Q: How does a nanobody grip a site made largely of strands, where greasy side chains lie among polar and charged ones? The target is a PepSY domain-containing protein.

Target sequence: MKKRYLLIIPVTIALLYISKDRMSMKHPKKVLDQTKQAYKDVTGSAINYTPEKIHKFGSITHVYRGMINTKTSTYEFIADCYSGELIDVFEIQPL

Starting nanobody: EVQLVESGGGLVQPGGSLTLSCAASGFTSIPIVMAWYRQAPGKKRELVAGIFSDGTTLYMDSVKGRFTISRDNAKNSVYLQMNSLRAEDTAVYYCAALTVSSGERYYYWGQGTLVTVSS

This is the structural model for those sequences.
Amino acid sequence: MKKRYLLIIPVTIALLYISKDRMSMKHPKKVLDQTKQAYKDVTGSAINYTPEKIHKFGSITHVYRGMINTKTSTYEFIADCYSGELIDVFEIQPL
Amino acid sequence: EVQLVESGGGLVQPGGSLTLSCAASGFTSIPIVMAWYRQAPGKKRELVAGIFSDGTTLYMDSVKGRFTISRDNAKNSVYLQMNSLRAEDTAVYYCAALTVSSGERYYYWGQGTLVTVSS
Repeated sequence: MKKRYLLIIPVTIALLYISKDRMSMKHPKKVLDQTKQAYKDVTGSAINYTPEKIHKFGSITHVYRGMINTKTSTYEFIADCYSGELIDVFEIQPL
Repeated sequence: EVQLVESGGGLVQPGGSLTLSCAASGFTSIPIVMAWYRQAPGKKRELVAGIFSDGTTLYMDSVKGRFTISRDNAKNSVYLQMNSLRAEDTAVYYCAALTVSSGERYYYWGQGTLVTVSS
């Protein structure tokens, strides 16, 4: 008797891990903490816990929006909810 | 037409308190962020406190525990309660709002209200 049942089990486990990773949003606090590492002299930060949908490159993605305040500048950022990667950063310029 | 109108600035002694108010009008949707910025003489405008539409707040380190930001979404208003004021808090304070509509960002500023902390 061949070990066909063992092959089924590994594939099922792999599909579960892939689905979990693709569907799991990172916690906003974790994304904020990761984003802060890219900045020097952070004096304040916040992230909105409610994701937003944006249209980028013909597809819908979910993002967190947040702010980083440093000694020199204030930044608004958006980051991918799933990867935590920065999509855009805007320096807020006083008028 | 969108307008942000600040009020409540004035002259106060060190250790005193003030409440700033910002009345917002002309928005078709609730701003994602409302915030207070300040600009002291010879300095860049800096974020003091922010409040997101979900109630999440942000404060610069030097004002934590002394200032409290709040918003009333029904009135489209934001407030800054400033306690234990110090001379370094002297600045023009600006209300700001960020909206996003159809993927476009819109950033609005008020005209500012002067806060002077002096003996």

A: It has to cover nonpolar surface while giving buried polar groups partners. At the start, binder F52 and L58 in CDR2 lie against the strands, R105 in CDR3 pairs with target E76, and framework residues meet the target's C-terminal tail. Numbering is sequential along each chain, without an antibody scheme. All structures here are modelled, and the binding effects are predicted from them, not measured.

Q: Y107I in the binder: good idea or bad idea for binding?

A: Bad idea; predicted binding drops. Y107 in CDR3 rests against target I92, and with isoleucine there is no reliable pose. The smaller, branched side chain may be a poor substitute for the ring's broad face.

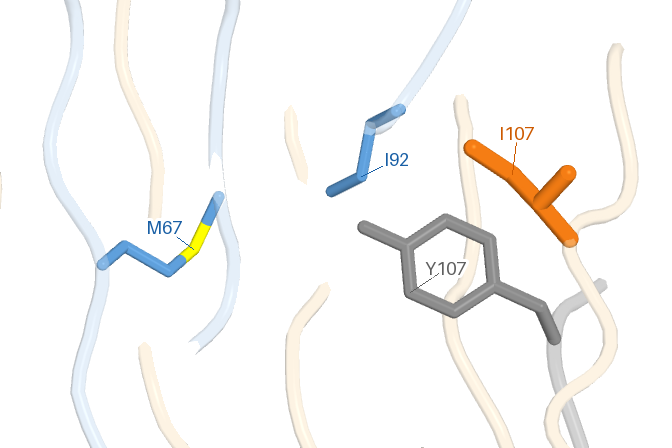
Y107I near target M67 and I92, with the old side chain gray, the new one orange and target residues blue. Dashes in these pictures mark polar contacts in a single prediction; the description keeps to bonds found in a majority of the models.

Q: Is Y107R likely to gain or lose affinity?

A: It is predicted to lose affinity. Again the complex cannot be placed with confidence. A flexible, charged side chain probably suits target I92 less well than a ring does. The starting design remains the current lead.

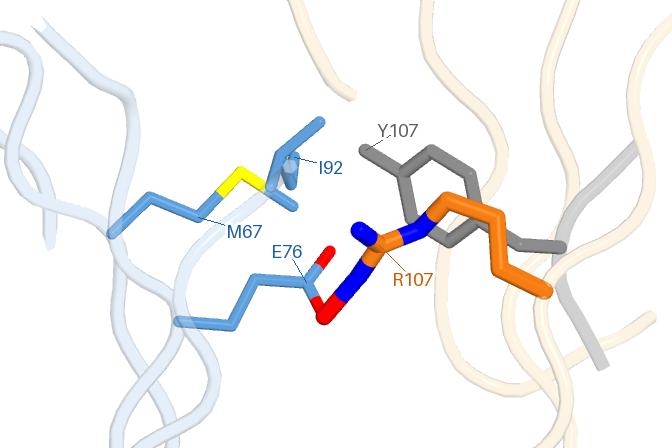
Y107R with target M67, E76 and I92.

Q: What impact does S53N have on binding strength?

A: Predicted strength increases greatly. Serine in CDR2 only grazes target N48, whereas asparagine hydrogen-bonds to it, presumably thanks to its longer reach. Binder V33, D54 and L98 also gain contacts with target M67, N48 and E76, respectively. This variant becomes the current lead.

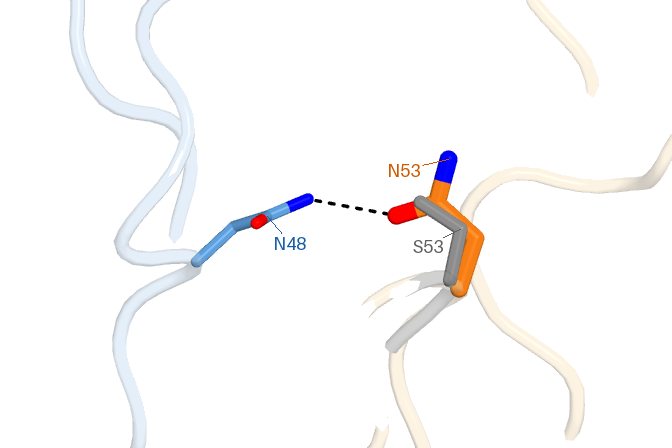
S53N with target N48.

Q: Does I32N/T56S/L98M improve or worsen binding?

A: It worsens predicted binding sharply. In the current lead, binder I32 lies against target R65, L98 meets target E76, and T56 skims target A46, I47 and Y49. The variant has no dependable pose, and no single edit can be blamed.

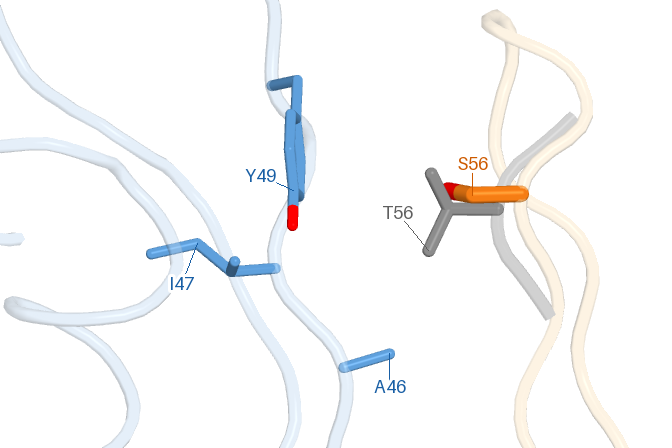
T56S laid onto the earlier design's pose, with target A46, I47 and Y49.

Q: How should D54G/T56S/T57M rank against the current lead?

A: Above it in predicted binding, so all three edits carry forward. In CDR2, S56 gains a hydrogen bond to the backbone of target I47. G54 gives up aspartate's packing against target N48 and its bond to the Y49 backbone, while position 57 stays peripheral. The loop may settle better against the strand, but the credit cannot be divided.

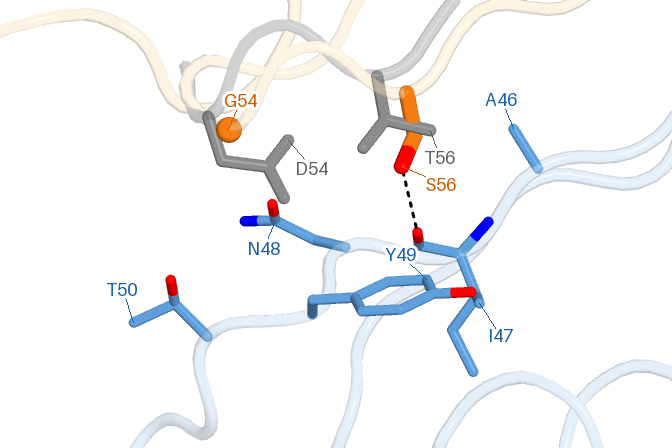
T56S and D54G with target A46, I47, N48, Y49 and T50.

Q: Is N53R a good idea or a bad one?

A: A bad one; computed binding falls steeply. The hydrogen bond to target N48 disappears, and arginine finds no lasting partner. Neighbouring binder F52 also loses target A46, I47 and M67, suggesting that the long side chain unseats this part of CDR2.

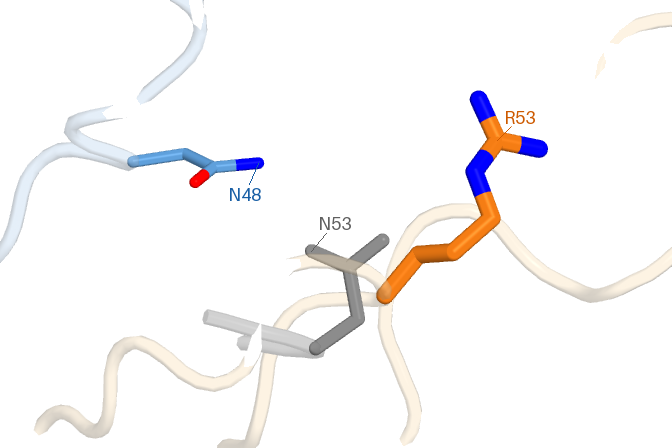
N53R with target N48.

Q: Would I32T/N53S/M57T gain or lose affinity?

A: It is expected to lose a great deal. Yet S53 still hydrogen-bonds to target N48, and binder positions 32 and 57 remain marginal. Binder L47 loses target M67 while V100 gains target R65, changes that hardly explain so large a drop.

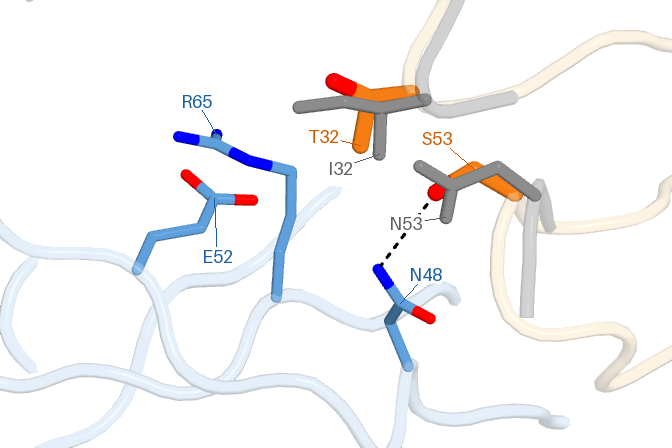
I32T and N53S with target N48, E52 and R65.

Q: What does I32V/V33D/R105Q do to binding strength?

A: Modelled strength decreases greatly, with no trustworthy pose. V33D puts a charge where CDR1 met nonpolar target M67, and R105Q removes the charge that paired with target E76. Either could be costly, though neither is separated from the trimming of binder I32.

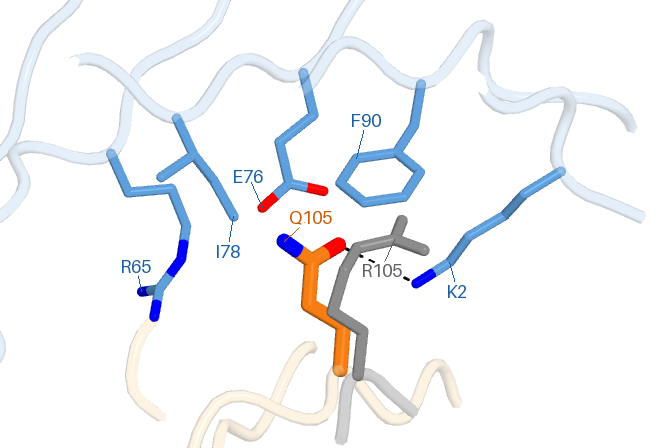
R105Q with target K2, R65, E76, I78 and F90.

Q: Can you tell me whether L58Q improves or worsens binding?

A: It worsens it severely in the prediction. Binder L58 covers target S45, A46 and M67, and the glutamine variant has no well-defined placement. A polar amide is probably ill suited to covering alanine and methionine.

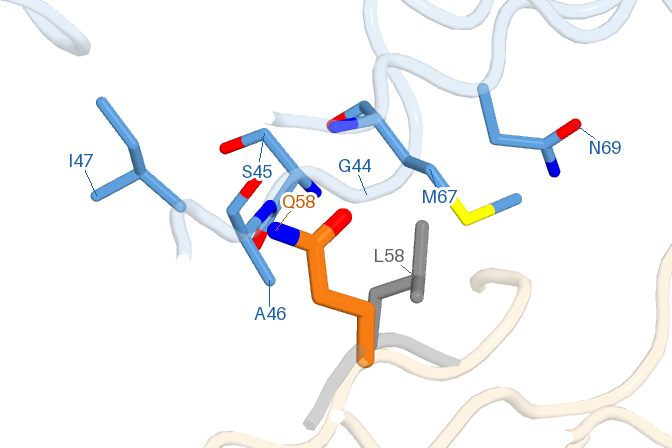
L58Q laid onto the earlier design's pose, with target G44, S45, A46, I47, M67 and N69.

Q: Where does Y59N rank against the current lead?

A: Below it in predicted binding. Both side chains at this CDR2 position only brush target T43 and G44. Elsewhere, binder Y107 loses a hydrogen bond to target E76, but the local contacts offer no explanation.

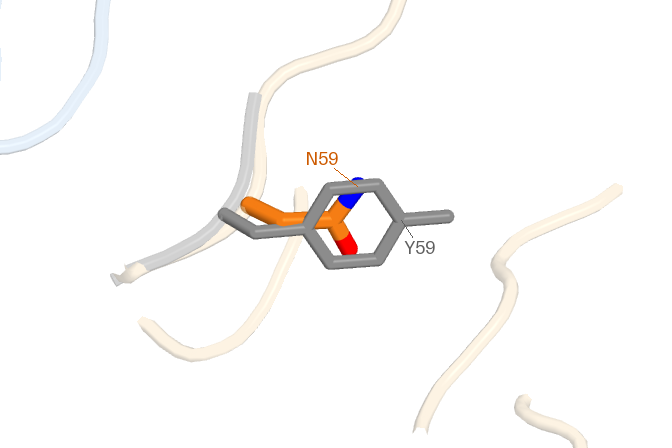
Y59N, with no target residue close enough to be drawn.

Q: N53S/M57T/L98M: good idea or bad?

A: Bad; predicted binding drops. Here S53 loses the hydrogen bond to target N48, and position 57 remains at the fringe. M98 in CDR3 reaches target R65 as well as E76, binder R105 gains a salt bridge to target D88, and Y107 meets target F90. The lost bond may outweigh these additions, though the edits are not tested separately.

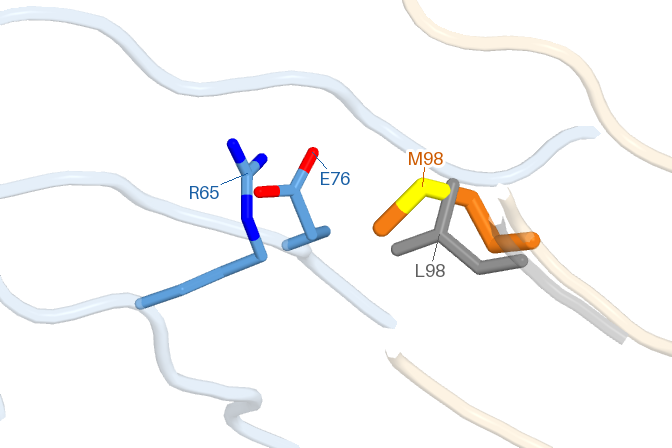
L98M with target R65 and E76.

Q: Is R105F likely to gain or lose affinity?

A: A large loss is predicted, and the pose becomes uncertain. Binder R105 sits near the like charge of target R65, but it also forms a salt bridge with E76 and lies against F90. Phenylalanine removes both repulsion and attraction, so the salt bridge seems to matter more.

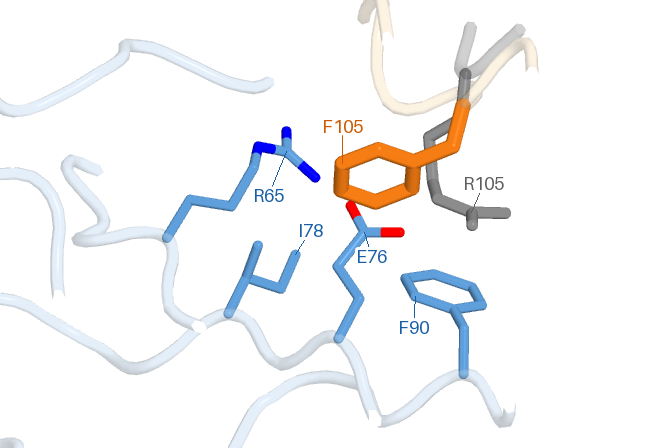
R105F laid onto the earlier design's pose, with target R65, E76, I78 and F90.

Q: How does S56N affect binding strength?

A: Computed strength decreases. Asparagine leans against target Y49 but gives up serine's hydrogen bond to the I47 backbone. A short hydroxyl apparently fits that backbone better than a longer amide.

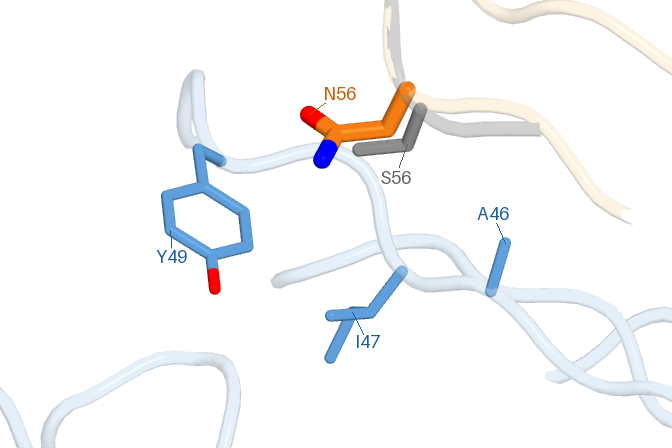
S56N with target A46, I47 and Y49.

Q: Does V33Y/F52L/R105F improve or worsen binding to the target?

A: It worsens modelled binding greatly and leaves no convincing pose. Binder V33 touches target M67, and F52 spreads across target A46 to N48 and R65 to M67, which leucine may cover less well. However, R105F alone already brings a large predicted loss, so this says little about the other two edits.

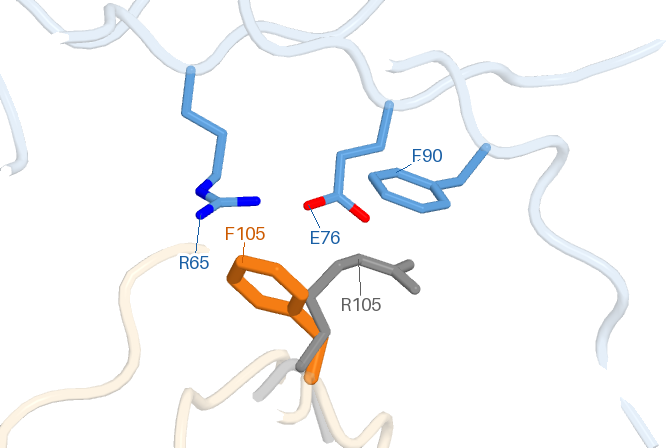
R105F in the combined variant, laid onto the earlier design's pose, with target R65, E76 and F90.

Q: How does I32N/M57T/L98M rank against the current lead?

A: Far below it in predicted binding. N32 gains a hydrogen bond to target E52, M98 adds target R65, and position 57 stays marginal. Binder R105 and Y107 pick up target D88 and F90, but V33 loses target M67 and Y107 loses its bond to target E76. The new contacts may come at the expense of a better overall fit.

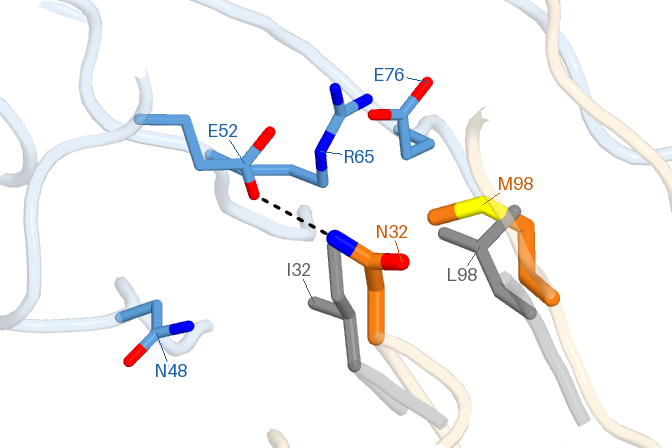
L98M and I32N with target N48, E52, R65 and E76.

Q: Is V33F a good or bad idea for binding?

A: Good idea; predicted affinity rises, making this the current lead. Both side chains contact target M67, but an aromatic ring may cover methionine more fully. Binder I32 also settles against target E52, although L47 loses target M67 and Y107 loses its hydrogen bond to target E76.

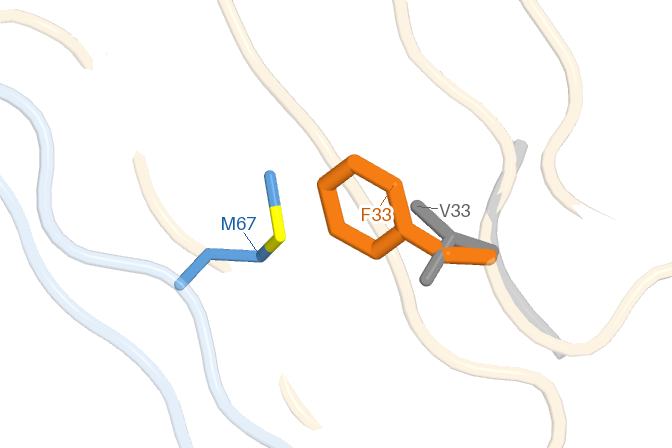
V33F with target M67.

Q: Which design ranks best overall?

A: The one carrying V33F/S53N/D54G/T56S/T57M. Its predicted binding is far better than the starting design's, and its interface is modelled with confidence.

Its sequence: EVQLVESGGGLVQPGGSLTLSCAASGFTSIPIFMAWYRQAPGKKRELVAGIFNGGSMLYMDSVKGRFTISRDNAKNSVYLQMNSLRAEDTAVYYCAALTVSSGERYYYWGQGTLVTVSS

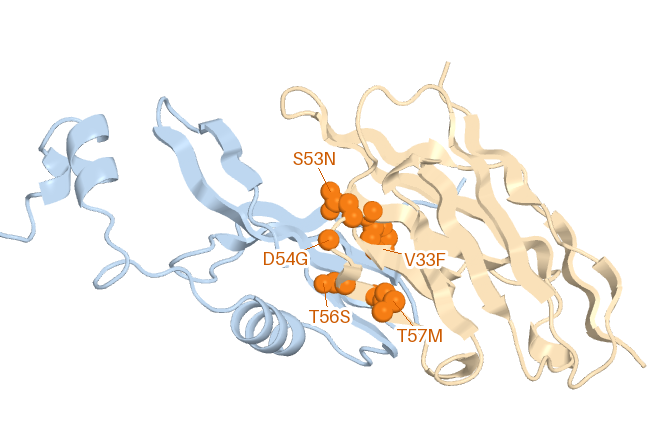
The whole final complex, with the target pale blue, the binder pale orange and side chains that differ from the start as orange spheres.

Q: What does this target want from a binder?

A: The predictions favor nonpolar cover around target M67, supplied by binder F33, F52 and L58, although F52 is never edited alone. Beside that patch they favor compact polar groups: asparagine at 53 for target N48, and serine at 56 for the backbone of target I47. In CDR3, they favor arginine at 105 for target E76 and F90, and tyrosine at 107 against target I92. Binder framework residues R45 and W109 hold the target's tail at P94 and L95, though no variant probes them.

The predictions argue against arginine at 53, an amide at 56, 58 or 59, removing the charge at 105, and replacing the ring at 107 with isoleucine or arginine. They also caution against judging a design by its added contacts, since several variants gain some and still rank lower.